# Fitting a nanobody to a DUF6624 protein

The target is a DUF6624 domain-containing protein from Actinomycetes, possibly just one domain of it. Its site is largely helical, mixing hydrophobic side chains with charged and polar ones.

Target sequence: MGEEPADQGTEPSDLAYLIDRVRVGEKRPQLYGTQYHAPDGALVPRPIEDREHLDERRAQVGLEPHADYDRSMHELHG

Starting nanobody: QVQLQESGGGLVQAGGSLRLSCAASGNTFNLNVMGWYRQAPGKEREFVAAIDNDGVAAYADSVKGRFTISRDNAKNTVYLQMNSLKPEDTAVYYCASVNPRYWGQGTQVTVSS

Folding the sequences together gives this model.
């Protein structure tokens, strides 16, 4: 949910979170599906670029399939 | 294979500026997120800045507002403009790709007071 404290994006997965946070802040679709919001009370990812290749991009930086992450997010914040 | 070659390092006085370049050569077809890292003597390598193919940039807190990362995709080159340099910026600066993972050889930046 939150950012890694004090860790500086050395690992590929950490960089994925940093990039998505910046993209969302610039109102761009995210690349890795790491940023979520709850506009109507339901937790959903913010817009994602090219969802057809999302899991390929995630795998390249060491992230689990997005469906698994989404399930974890709902369990943690539901 | 991809090779990354940094250049532009050197000795500069505090408050000064340097511009680093990182030229990528070889099979660069799928390089996407590129970044700069640095390592001071006796310390772990730390993240400095990263940029994706759309030009979206992220920075470590210690360099925000002073450093600017940019890229020229036609030249397969990434740049780091470093302004308002401080002695604590002294380090070997490494260019890196994120996926696939490649590292350059590093370029020394020394900031004297």
């Amino acid at each position: 949910m939150g950012e890694e404290p004090a860790d500086q994006g050395t690992e590929p997965s950490d960089l994925a979170y940093l990039i998505d946070r910046v993209r969302v802040g610039e109102k761009r679709p995210q690349l890795y599906g790491t940023q979520y919001h709850a506009p109507d009370g339901a937790l959903v990812p913010r817009p994602i670029e090219d969802r057809e290749h999302l899991d390929e991009r995630r795998a390249q930086v060491g992230l689990e399939p997005h469906a698994d992450y989404d399930r974890s997010m709902h369990e943690l914040h539901g | 294979q991809v090779q990354l070659q940094e250049s532009g390092g050197g000795l500069v006085q505090a408050g000064g500026s340097l511009r680093l370049s990182c030229a990528a050569s070889g099979n660069t077809f799928n390089l996407n997120v590129m970044g700069w890292y640095r390592q001071a003597p006796g310390k772990e390598r730390e993240f400095v800045a990263a940029i994706d193919n759309d030009g979206v940039a992220a920075y470590a807190d210690s360099v925000k507002g002073r450093f600017t990362i940019s890229r020229d995709n036609a030249k397969n080159t990434v740049y780091l403009q470093m302004n308002s340099l401080k002695p604590e910026d002294t380090a070997v600066y490494y260019c890196a790709s994120v996926n696939p993972r490649y590292w350059g050889q590093g370029t020394q930046v020394t900031v004297s007071s």

Every structure and binding outcome here is computed, and none is measured. Numbering runs sequentially along each chain and follows no antibody scheme. Substitutions are always in the nanobody, and each design is built from and compared with the best so far, called the reference.

## The CDR2 loop

Q: How is the thermodynamic favourability of binding affected by asparagine in place of Asp52, leucine in place of Ala57 and valine in place of Arg101?

A: It is predicted to go down sharply. In the starting design, Asp52 forms a salt bridge with target Arg23, Ala57 grazes target Val22, and Arg101 rests on target Pro12. The variant cannot be placed reliably. Losing the negative charge may matter, but no single substitution can be blamed.

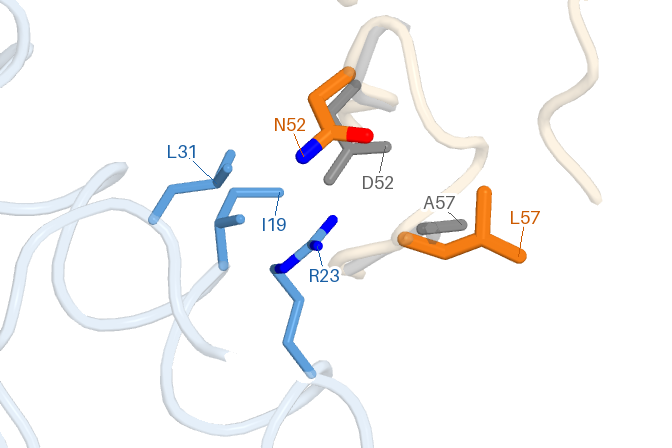
Asparagine in place of Asp52 and leucine in place of Ala57, overlaid on the earlier pose, with old side chains gray, new ones orange and target Ile19, Arg23 and Leu31 blue. Only one of the repeated predictions is pictured each time, with dashes for its possible hydrogen bonds; the text follows the consensus of the predictions, so the two can differ.

Q: Does threonine in place of Ala57 help or hurt?

A: It hurts predicted binding badly, leaving no dependable pose. Alanine's faint contact with target Val22 does not explain so large a loss.

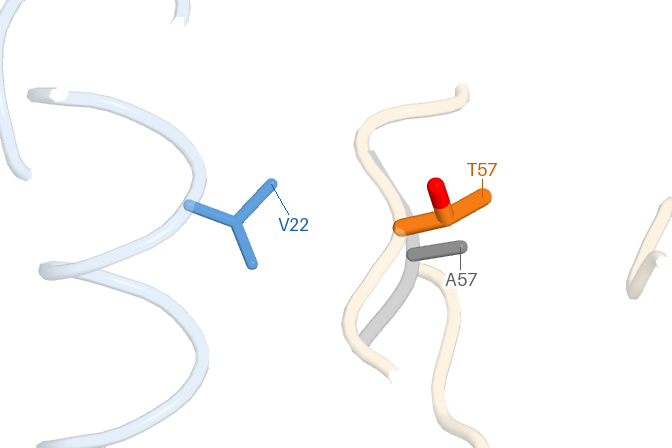
Threonine in place of Ala57, beside target Val22.

Q: Consider tryptophan in place of Val56. Does it raise, lower or preserve binding?

A: It lowers predicted binding greatly. Valine nestles against target Val22, Arg23 and Arg28, whereas the tryptophan variant finds no convincing position. The large ring probably does not fit there.

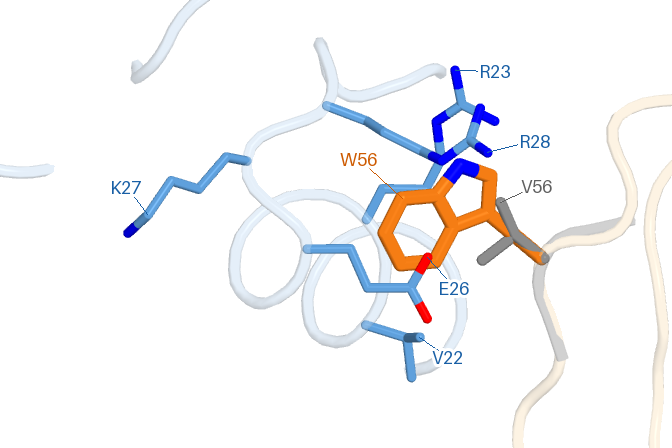
Tryptophan in place of Val56, overlaid on the earlier pose near target Val22, Arg23 and Arg28.

## CDR3 and CDR2 against the helices

Q: True or false: compared with the reference, serine in place of Asn99 changes binding very little.

A: False; predicted binding improves, and this design becomes the reference. Asparagine lies against target Gln60 and hydrogen-bonds to it, while serine only brushes target Gln60 and Val61. The contacts alone do not explain the gain, though a smaller side chain may sit more easily.

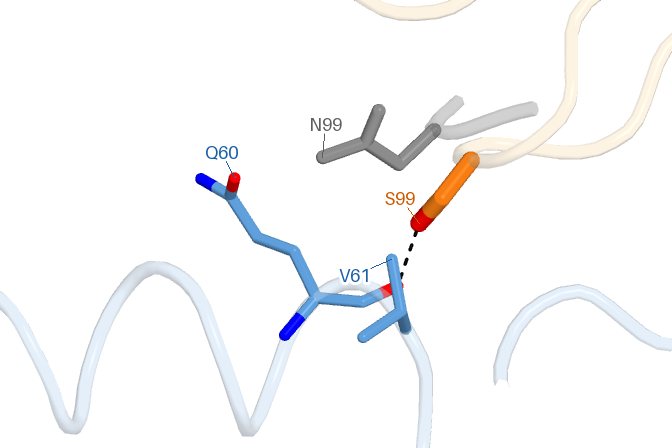
Serine in place of Asn99, near target Gln60 and Val61.

Q: Does binding rise with isoleucine in place of Val56?

A: No, it is predicted to fall. Isoleucine meets the same target residues, Val22, Arg23 and Arg28. Its extra carbon finds no new partner, suggesting that valine already fills the space.

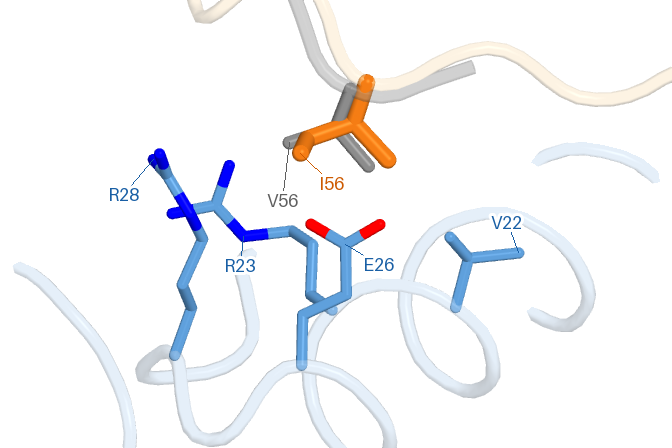
Isoleucine in place of Val56, with target Val22, Arg23 and Arg28.

Q: What happens to the favourability of binding with aspartate in place of Ser99?

A: It goes down in the prediction. Aspartate presses on target Gln60 and Val61, which serine only skims, and hydrogen-bonds to target Tyr32. Both asparagine and aspartate thus make more contact yet fare worse, perhaps because their polar groups are costly to remove from water.

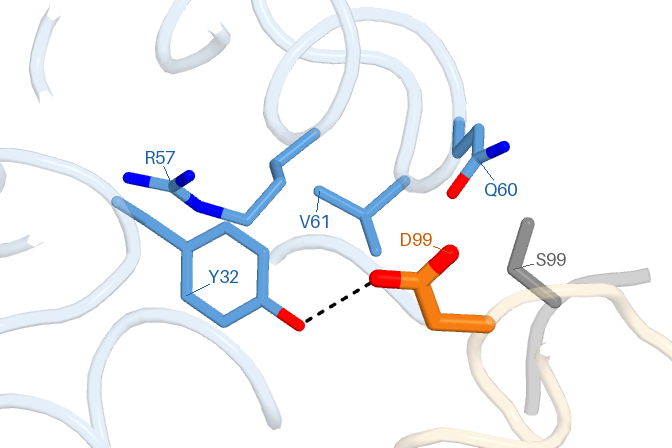
Aspartate in place of Ser99, with target Tyr32, Gln60 and Val61.

Q: Does leucine in place of Pro100 help or hurt?

A: It helps predicted binding and joins Ser99 in the reference. Proline has no lasting target contact, but leucine reaches target Pro12, and nanobody Val98 gains contact with target Val61. Added hydrophobic burial and a less constrained backbone may both contribute.

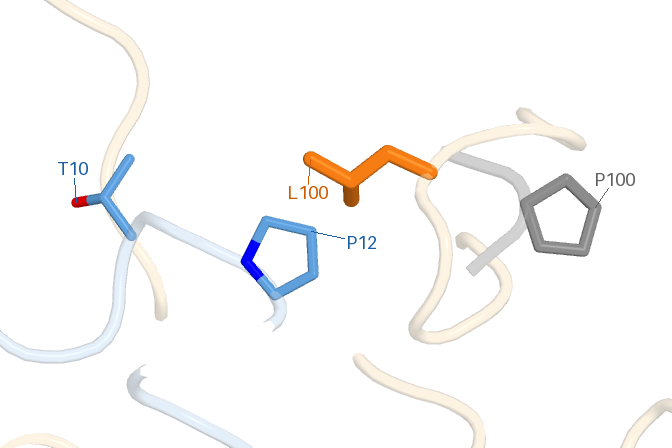
Leucine in place of Pro100, near target Thr10 and Pro12.

## Around the Leu18–Arg23 stretch of the target

Q: Consider serine in place of Phe29, isoleucine in place of Asn32 and valine in place of Ala58. Do they raise, lower or preserve binding?

A: They raise predicted binding, and all three enter the reference. Position 29 makes no steady contact either way, and position 32 still grazes target Leu31 but no longer target Arg57. Val58 keeps alanine's contact with target Leu18 and adds target Ile19.

Elsewhere, nanobody Val33 gains target Ile19, nanobody Asp52 gains target Leu31, and nanobody Phe47 leaves target Leu18. Fuller hydrophobic packing is a plausible cause, though the credit belongs to the group.

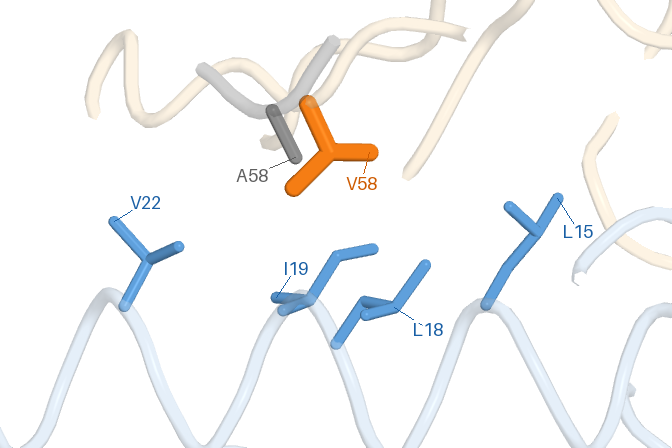
Valine in place of Ala58, with target Leu15, Leu18, Ile19 and Val22.

Q: True or false: phenylalanine in place of Asp54, tyrosine in place of Val56 and phenylalanine in place of Leu100 change binding very little.

A: False; predicted binding deteriorates severely, and no trustworthy pose emerges. In the reference, Asp54 pairs with target Arg23 despite lying near negatively charged target Glu49, Val56 sits beside that same arginine, and Leu100 covers target Pro12. A lost salt bridge and crowding by rings are both possible causes.

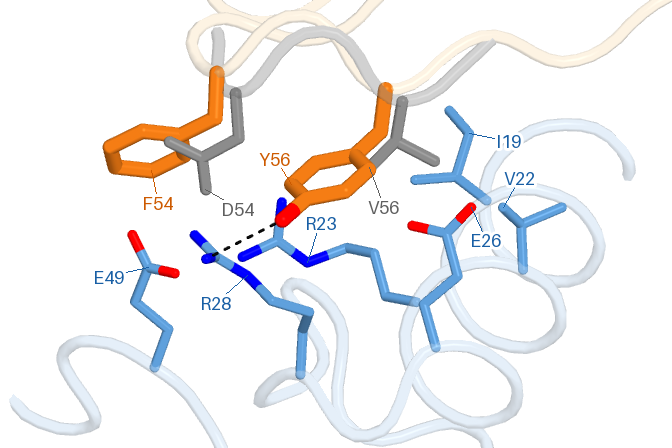
Tyrosine in place of Val56 and phenylalanine in place of Asp54, near target Val22, Arg23, Arg28 and Glu49.

Q: Determine whether binding rises with glycine in place of Val58.

A: No, predicted binding falls. Glycine scarcely reaches target Leu18 and Ile19. Nanobody Val33 also loses target Ile19, although nanobody Phe47 regains target Leu18. This lone substitution supports a role for valine's branched side chain on that hydrophobic surface.

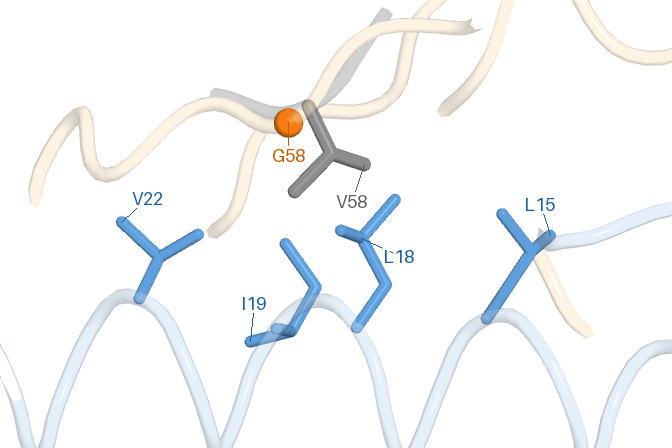
Glycine in place of Val58, facing target Leu18 and Ile19.

Q: How is the favourability of binding affected by glutamine in place of Asp52?

A: It is predicted to go down. Glutamine keeps target Leu31 and adds target Ile19, but the salt bridge to target Arg23 becomes a hydrogen bond. Nanobody Val56 also loses target Val22 and Arg23. A new salt bridge from nanobody Asp54 to target Arg28 and contact between nanobody Val58 and target Val22 do not compensate. A short, charged side chain seems to suit this spot.

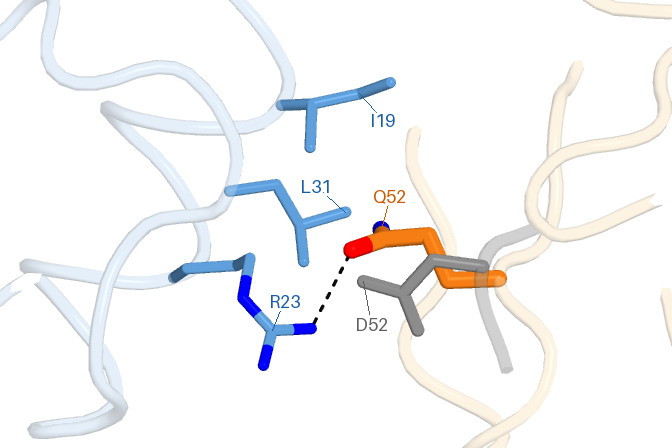
Glutamine in place of Asp52, with target Ile19, Arg23 and Leu31.

## CDR1 and its neighbouring loops

Q: Does serine in place of Asn30 help or hurt?

A: Neither; predicted binding is about the same, and the reference stands. Asparagine lightly touches target Glu56 and Gln60, and serine only the latter, so little seems to depend on this peripheral contact.

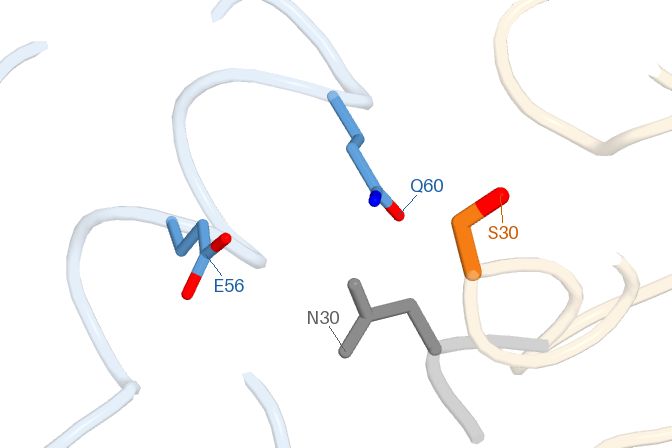
Serine in place of Asn30, near target Glu56 and Gln60.

Q: Consider phenylalanine in place of Val98. Does it raise, lower or preserve binding?

A: It lowers predicted binding steeply. Valine sits against target Leu15 and Val61. The ring keeps both and adds target Pro12, Ala16, Ile19 and Tyr32. Touching more need not mean fitting better, and the bulk may strain the interface.

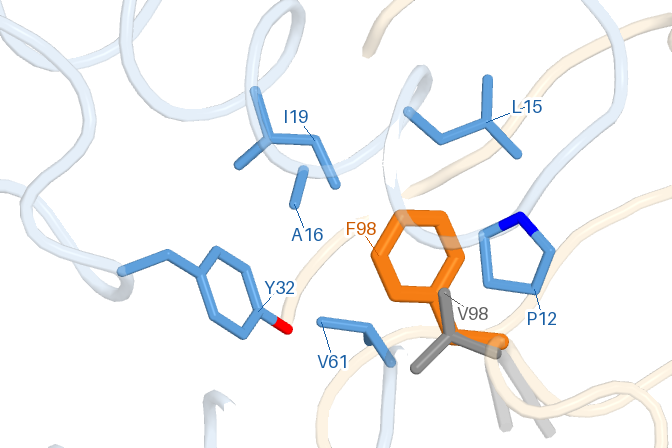
Phenylalanine in place of Val98, among target Pro12, Leu15, Ala16, Ile19, Tyr32 and Val61.

Q: True or false: arginine in place of Ile32, glutamate in place of Asp52 and serine in place of Leu100 change binding very little.

A: False; predicted binding deteriorates greatly. Arg32 leans on target Leu31 but brings its positive charge near target Arg57. Glu52 keeps the bridge to target Arg23 while trading target Leu31 for Ile19, and Ser100 lets go of target Pro12.

Nanobody Val56 loses target Arg23 and Arg28, nanobody Val98 trades target Val61 for Pro12, and nanobody Tyr37 gains a hydrogen bond to the backbone of target Thr10. Repulsion and disturbed packing may share the blame.

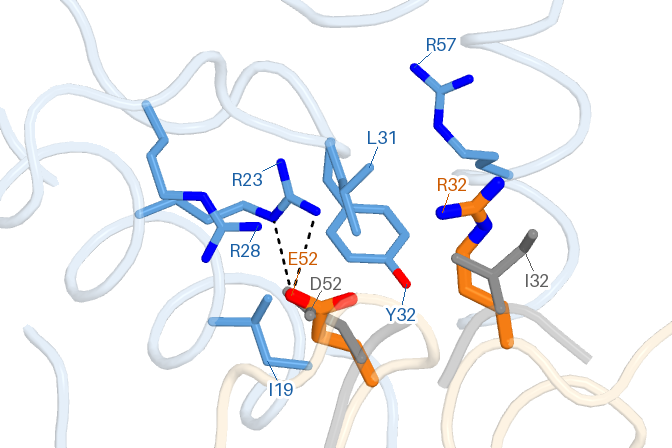
Glutamate in place of Asp52 and arginine in place of Ile32, with target Ile19, Arg23, Leu31 and Arg57.

Q: Does binding rise with tyrosine in place of Ile32, arginine in place of Asn53 and glycine in place of Leu100?

A: No, predicted binding stays roughly flat, so the reference is kept. Where isoleucine grazes target Leu31, tyrosine lies against target Arg57 and Gln60, and nanobody Asn30 gains a backbone hydrogen bond with that glutamine. Position 53 has no steady contact before or after. Glycine gives up target Pro12, and nanobody Val98 loses target Val61. Gains and losses may cancel.

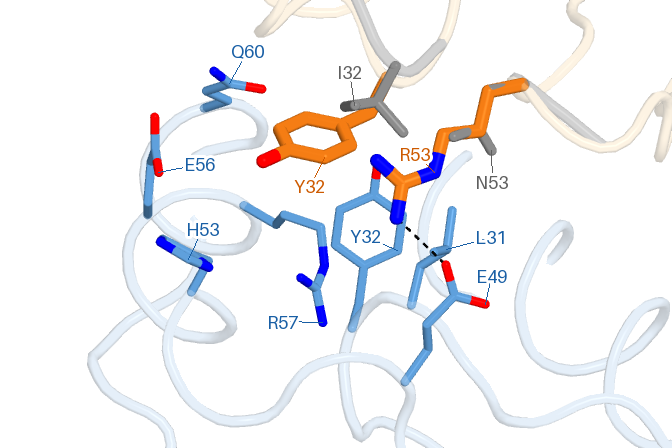
Tyrosine in place of Ile32 and arginine in place of Asn53, with target Leu31, Glu49, Arg57 and Gln60.

Q: How does the favourability of binding respond to leucine in place of Val33, isoleucine in place of Ala57 and tyrosine in place of Val98?

A: It is predicted to go down. Positions 33 and 57 keep their contacts with target Ile19 and Val22, respectively, while Tyr98 holds target Leu15 but loses target Val61. The nanobody shifts, bringing its Ile32 onto target Arg57 and its Leu100 off target Pro12. Given the phenylalanine result, the ring at 98 is a likely but unproven cause.

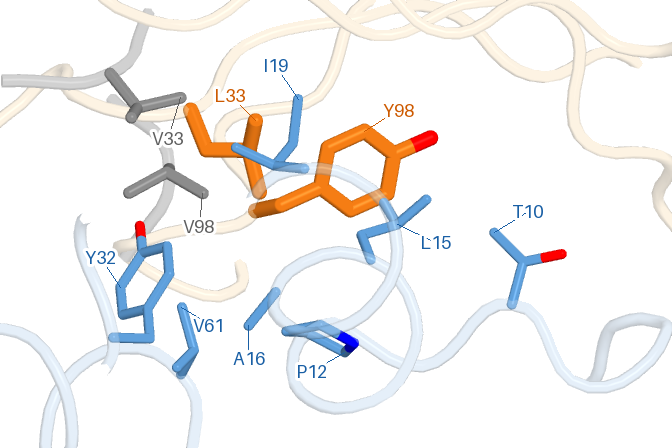
Tyrosine in place of Val98 and leucine in place of Val33, with target Pro12, Leu15, Ile19 and Val61.

## The whole interface

The best design carries Ser29, Ile32, Val58, Ser99 and Leu100, and is predicted to bind far better than the start.

Final nanobody: QVQLQESGGGLVQAGGSLRLSCAASGNTSNLIVMGWYRQAPGKEREFVAAIDNDGVAVYADSVKGRFTISRDNAKNTVYLQMNSLKPEDTAVYYCASVSLRYWGQGTQVTVSS

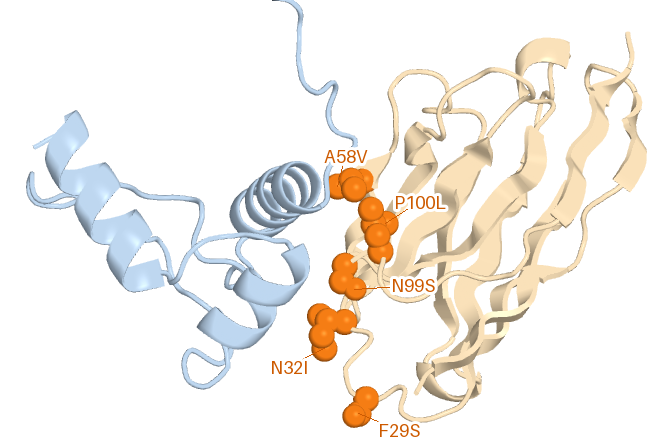
The final complex, with the target pale blue, the nanobody pale orange and the substituted side chains as orange spheres.

The predictions favour modest aliphatic side chains on the target's hydrophobic surface. Naming the nanobody residue first, the pairings are Val33 on Ile19, Val58 on Leu18 and Ile19, Val98 on Leu15 and Val61, and Leu100 on Pro12. Framework Phe47 adds contact with target Thr10 and Leu15. Around target Arg23, the favoured arrangement is nanobody Asp52, Asp54 and a compact Val56, though Asp54 is never tested alone. Beside target Gln60, a small serine does best at nanobody position 99.

In the nanobody, the predictions argue against enlarging Val56, putting a ring at 98, stripping the side chain from 58, exchanging Asp52 for a longer neutral residue, or placing threonine at 57.